# Mutating a minibinder against holo-[acyl-carrier-protein] synthase

The target is holo-[acyl-carrier-protein] synthase from Bacillota.

Target sequence: MVKGIGIDLIEINRVKEVFLRFPQKFVERIFTEAEQDYIFSHKNLYPYLAVRFAAKEAVMKSLGCGWGEIGFKEIEVIRNDSGKPGVRLSGRALQRAKNLKITEVLISLSHSRNYGIAQAVSQ

Starting binder: SEEEILEIMEKKAEKIAKEAYEKGLLSNAFLFLLFFMLWPEYVKLKGKDYEDLSDEEFDEEFDKLSERLYKYLKKKFQ

Predicted starting complex, target first:
């Protein structure tokens, strides 16, 4: 049974501009080391950076979380055994999911030239 | 004063956030980007250069700015 949904549309260039100005400070607050390794392995990293940031927001929305209730790094975008994007929750995000009896959060990611989009389904 | 600086930042943030809100783009992720975009001006108004701040000073002051602006914008748009 679906318990929540979330979607986020994000401008790739807006994320790129912040990253280029504050690469370390921005990345350190949002992404785990594993996420950074994956993102920076790509020649054109900006779509991957932007969609993973959007994925975290989509997951937050699917959990019904407001600002400061959970951290961006508590929602880790991973690659499943199939090689498709997945989600690992930790900390307060995991506790929120347990309280809502959510056992799984699924995501789907896509991008065009200018935009990234992420969808999350909590179940 | 610090309060006057924060009030200036609130007005600047509101102007940008209003445009995003009207387009359906206002989100926690957007706000986080907005706070980074406003960070240099905030530090400059406090009489400093953001490149000179220690990591601890950054964490403390960025969190202060972010929490203040989020609370203000939440009241205005939600």
């Amino acid at each position: 049974m679906v318990k929540g949904i979330g979607i986020d549309l994000i401008e790739i260039n807006r994320v790129k501009e912040v990253f280029l100005r504050f690469p370390q400070k921005f990345v350190e607050r949002i992404f785990t080391e594993a996420e950074q390794d994956y993102i920076f392995s790509h020649k054109n990293l900006y779509p991957y950076l932007a969609v993973r940031f959007a994925a975290k927001e989509a997951v937050m929305k699917s959990l019904g979380c407001g600002w400061g209730e959970i951290g961006f790094k508590e929602i880790e975008v991973i690659r499943n055994d199939s090689g498709k994007p997945g989600v690992r929750l930790s900390g307060r995000a995991l506790q929120r999911a347990k309280n809502l009896k959510i056992t799984e959060v699924l995501i789907s990611l896509s991008h065009s030239r200018n935009y990234g989009i992420a969808q999350a389904v909590s179940q | 004063s610090e309060e006057e600086i924060l009030e200036i930042m609130e007005k600047k943030a509101e102007k940008i956030a209003k445009e995003a809100y009207e387009k359906g783009l206002l989100s926690n992720a957007f706000l986080f980007l907005l706070f980074f975009m406003l960070w240099p001006e905030y530090v400059k108004l406090k009489g400093k250069d953001y490149e000179d701040l220690s990591d601890e000073e950054f964490d403390e002051e960025f969190d202060k700015l972010s929490e203040r602006l989020y609370k203000y914008l939440k009241k205005k748009f939600q």

All structures and binding changes here are computed predictions, not measurements.

## 1. L33Y

The computed result for L33Y is weaker binding than the starting design, our baseline. On the binder's second helix, L33 nestles among target residues R14, V15, V18, F26 and F53. Tyrosine keeps only R14 and V18, suggesting that its rigid, polar-tipped ring fits this largely greasy pocket poorly.

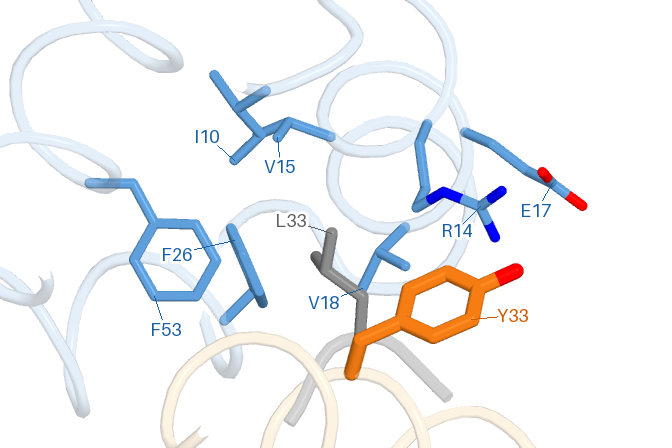
L33Y near target V15, V18, F26 and F53, with the old side chain gray, the new one orange and target residues blue. Throughout, dashed lines are the polar contacts of just the one model drawn; a bond that most other predictions lack is treated as absent in the text.

## 2. L33H/Y70T

Carrying L33H/Y70T, the binder is predicted to interact far more weakly than the baseline. No reliable bound structure emerges. Histidine brings polarity to the leucine's pocket, while threonine removes a third-helix tyrosine that lies against target W67 and hydrogen-bonds to its backbone. Either could be responsible.

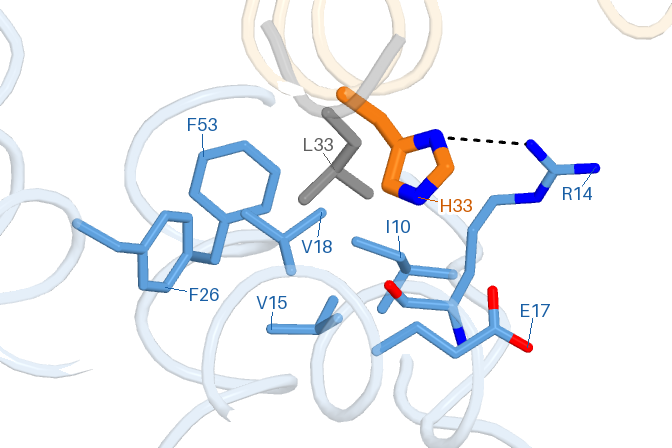
L33H with target R14, V15, V18, F26 and F53.

## 3. F36P

F36P amounts to a large predicted setback. The binder's F36 normally sits against target V18, F22, K25 and F26, and the variant cannot be placed with confidence. Proline probably costs both that aromatic packing and the regular shape of the second helix.

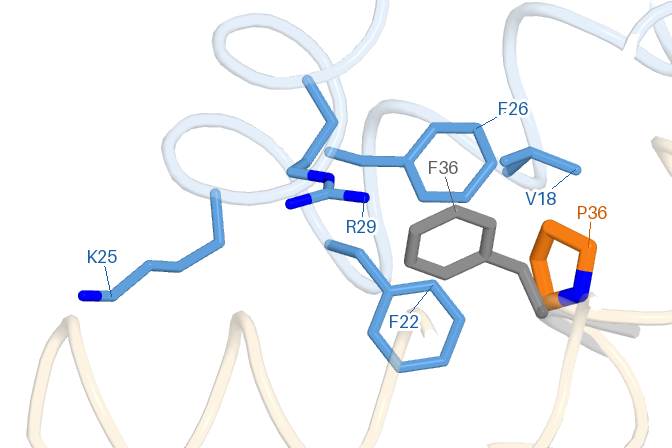
F36P with target V18, F22, K25 and F26.

## 4. P40Y

The P40Y variant is predicted to bind worse. Tyrosine touches the same target residues as this second-helix proline, R21 and F22, while the binder's F58 shifts from target R29 toward F22. The bulkier ring may disturb its neighbors, but the contacts give no clear cause.

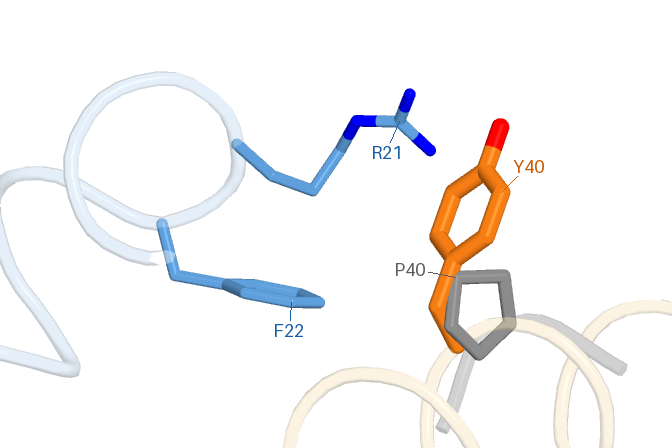
P40Y beside target R21 and F22.

## 5. S27Q

In the S27Q variant, modelled binding is much weaker than in the baseline. The binder's S27, in the loop before the second helix, rests against target E57. Glutamine keeps that contact, reaches target K61 and hydrogen-bonds to target D8. These gains don't explain the drop, though burying a longer polar group among charges may be costly.

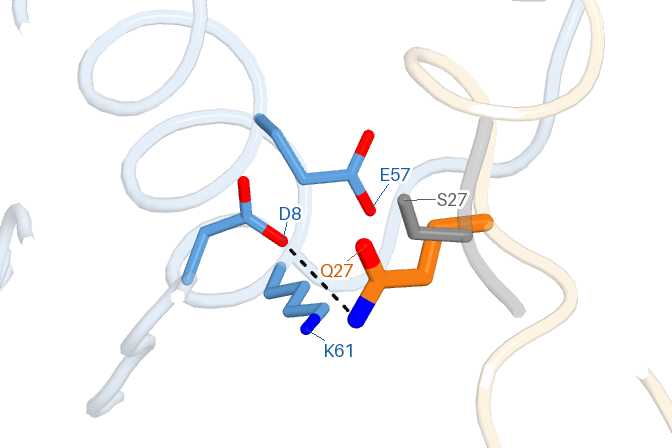
S27Q with target D8, E57 and K61.

## 6. A29K/Y50F

For A29K/Y50F, computed binding is weaker. Near the start of the second helix, A29 touches target F53 and E57 and makes a backbone hydrogen bond to E57. Lysine retains all this, adding contact with target I10 and a salt bridge to target D8. In the loop after that helix, F50 keeps the tyrosine's contact with target F22 and adds R21.

Meanwhile, the binder's L33 loses target V15. Crowding by the lysine is plausible, but neither mutation is tested alone.

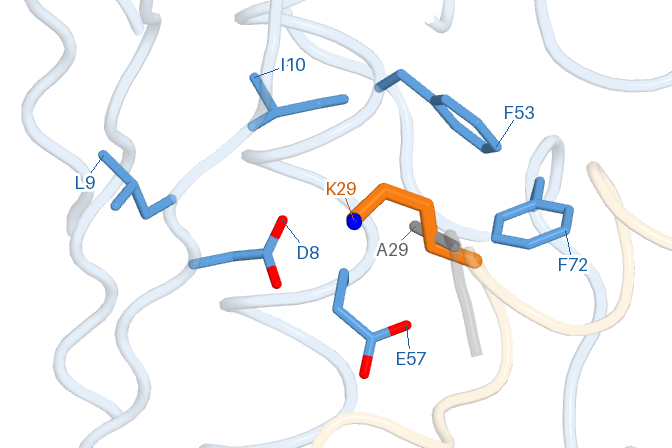
A29K with target D8, I10, F53 and E57.

## 7. A29L

With A29L, the expected interaction is far weaker than the baseline's. Leucine preserves the alanine's contacts and also reaches target F72. As with lysine, more contact accompanies a worse prediction, so I suspect the helix needs a small residue here to sit comfortably.

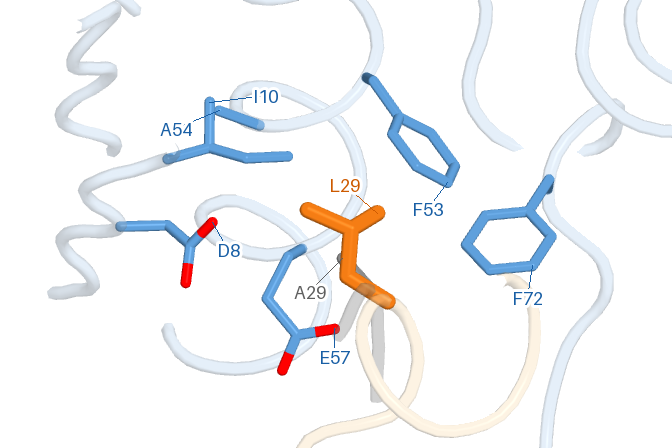
A29L with target F53, E57 and F72.

## 8. Y50E

Y50E comes out as a roughly neutral change in the prediction. This loop residue trades contact with target F22 for a salt bridge to target R21, and the binder's P40 loses R21. The gains and losses may cancel, and the baseline keeps tyrosine.

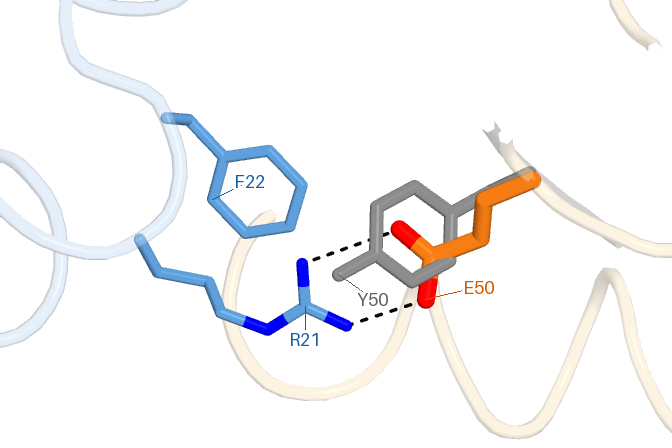
Y50E beside target R21 and F22.

## 9. F36N/S66T

The F36N/S66T variant is expected to bind far worse. It has no dependable docked arrangement. Small, polar asparagine replaces the ring that covers target V18, F22 and F26, while S66, on the binder's third helix, only grazes target W67 to begin with. That makes F36N the likelier cause, although the two are not separated.

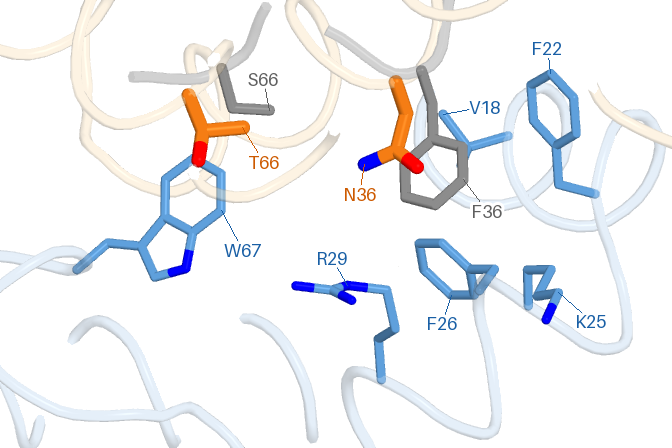
F36N/S66T with target V18, F22, F26 and W67.

## 10. F62Y

In the F62Y variant, the predicted hold on the target is weaker than the baseline's. Both rings lie against target R29 from the third helix, but the binder's L33 loses target R14 and V15, and its F58 loses R29. A new salt bridge between binder D59 and target K25 apparently doesn't compensate. The added hydroxyl may nudge the binder out of position.

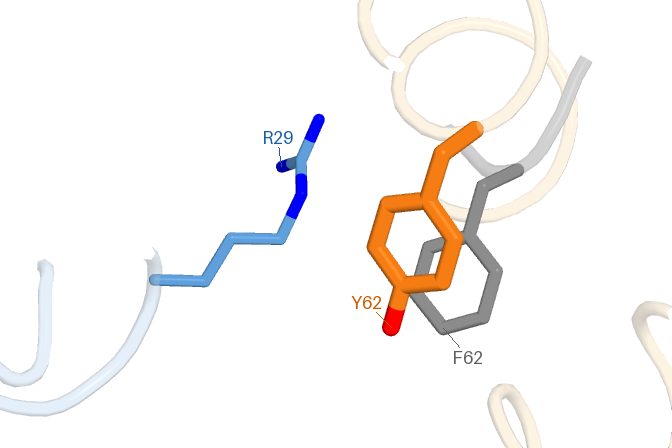
F62Y beside target R29.

## 11. F58M

Computed binding for F58M is much weaker. The third-helix F58 lies against target K25 and R29, whereas methionine finds no lasting partner. The binder's W39 and Y50 also lose target F22, and its P40 loses R21. The ring seems to brace this whole end of the interface.

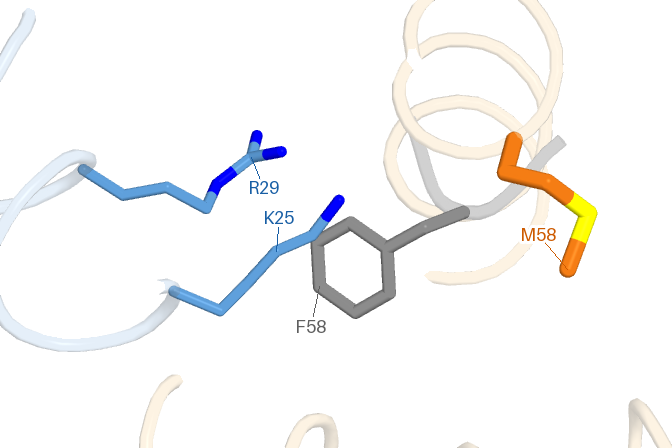
F58M with target K25 and R29.

## 12. F58L/D59N

Carrying F58L/D59N, the binder is expected to associate far more weakly than the baseline. Its placement on the target is uncertain. Leucine removes the same ring, and asparagine removes the charge that pairs binder D59 with target R29. The result fits a need for phenylalanine at 58, but the lost salt bridge could also contribute.

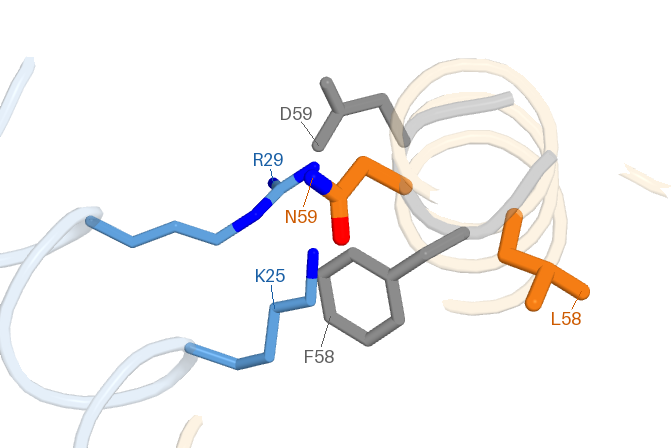
F58L/D59N, laid onto the baseline's pose, with target K25 and R29.

## 13. M37E

M37E is a predicted improvement. On the second helix, M37 only brushes target R14 and V18. Glutamate settles against both and forms a salt bridge with R14, while the binder's F30 gains a backbone hydrogen bond to that arginine. An underused position now complements a nearby positive charge, which probably explains the gain. This variant becomes the baseline.

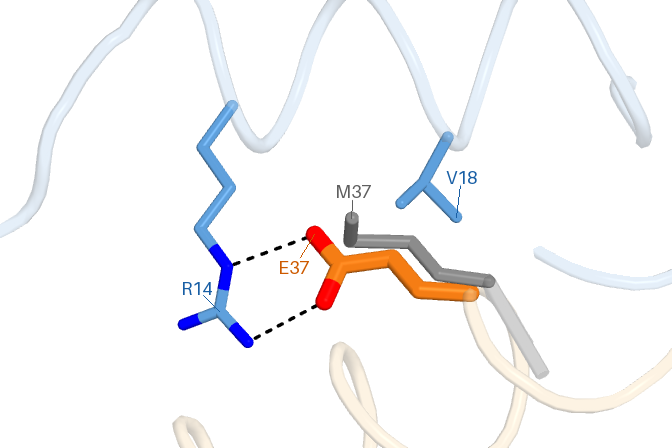
M37E with target R14 and V18.

## 14. A29H/F36I

The A29H/F36I variant is predicted to bind far worse than the new baseline. Histidine hydrogen-bonds to target D8 and touches I10, but gives up the alanine's packing against E57, keeping the backbone bond. Isoleucine trades target K25 for F19, and the binder's F30 loses its hold on target R14. Both positions have fared badly in earlier variants, so either mutation could be the cause.

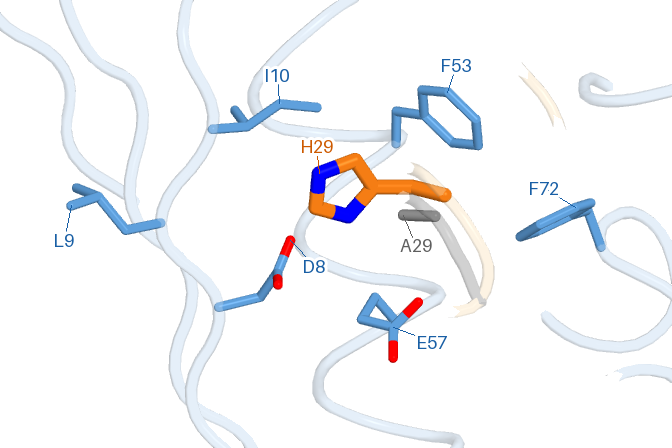
A29H with target D8, I10, F53 and E57.

## 15. Y50W

In the Y50W variant, modelled binding is about as strong as in the baseline. Tryptophan touches target F22 just as tyrosine does, and the binder's N28 picks up target G66. The loop position appears tolerant, and the mutation is not kept on its own.

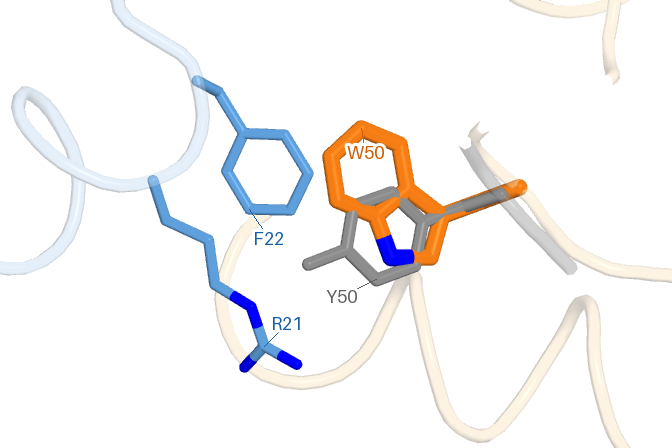
Y50W beside target R21 and F22.

## 16. F32M/Y50W

For F32M/Y50W, computed binding is tighter. On the second helix, F32 touches target F26, R29, I30, F53, W67 and F72, while methionine retains only I30, F53 and F72. The binder's W50 now meets target R21 as well as F22. Binder F36 gains target R29 and Q78 reaches target W67, although Y70 loses its hydrogen bond to the W67 backbone.

Since Y50W alone is neutral, F32M probably makes the difference, possibly in cooperation with the tryptophan. A flexible side chain may fit this hydrophobic pocket with less strain. Both mutations are kept.

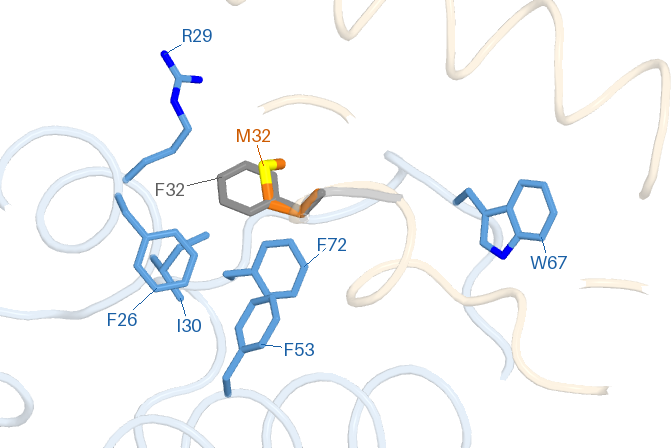
F32M with target F26, R29, I30, F53, W67 and F72.

## What the predictions favor

The best design is F32M/M37E/Y50W, predicted to bind far better than the start, with a confidently modelled interface.

Final binder: SEEEILEIMEKKAEKIAKEAYEKGLLSNAFLMLLFFELWPEYVKLKGKDWEDLSDEEFDEEFDKLSERLYKYLKKKFQ

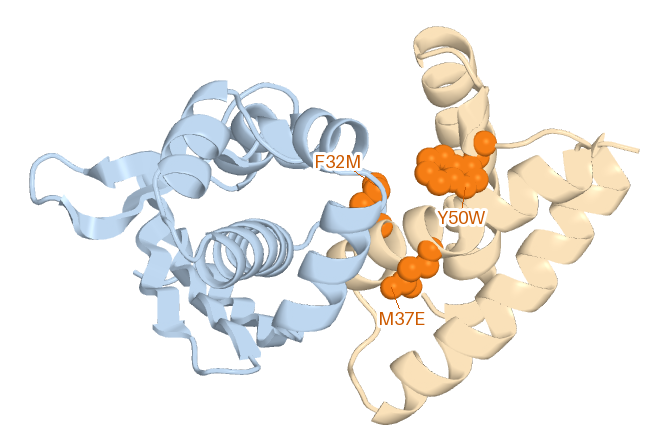
The final complex, with the target pale blue, the binder pale orange and the mutated side chains as orange spheres.

The predictions favor a hydrophobic face on the binder's second helix: flexible M32 against target I30, F53 and F72, aliphatic L33 against V15, V18, F26 and F53, and aromatic F36 against V18, F22 and F26. Beside these, binder S27 and A29 do best kept small, with the backbone of N28 and A29 hydrogen-bonding to target E57.

Around that core, the favored design answers the target's positive charges with acids: E37 pairs with target R14, and D55, D59 and D63 retain their starting salt bridges to target K25 and R29. Phenylalanine is preferred at binder 58 and 62, and position 50 accepts an aromatic or an acid. Binder Y70 and its neighbors cover target W67, though they are never tested singly.

The changes to avoid, on these predictions, are enlarging binder positions 27, 29 or 40, putting polar rings at 33, adding a hydroxyl at 62, and removing the rings at 36 or 58. An extra contact alone is a poor reason to keep a mutation.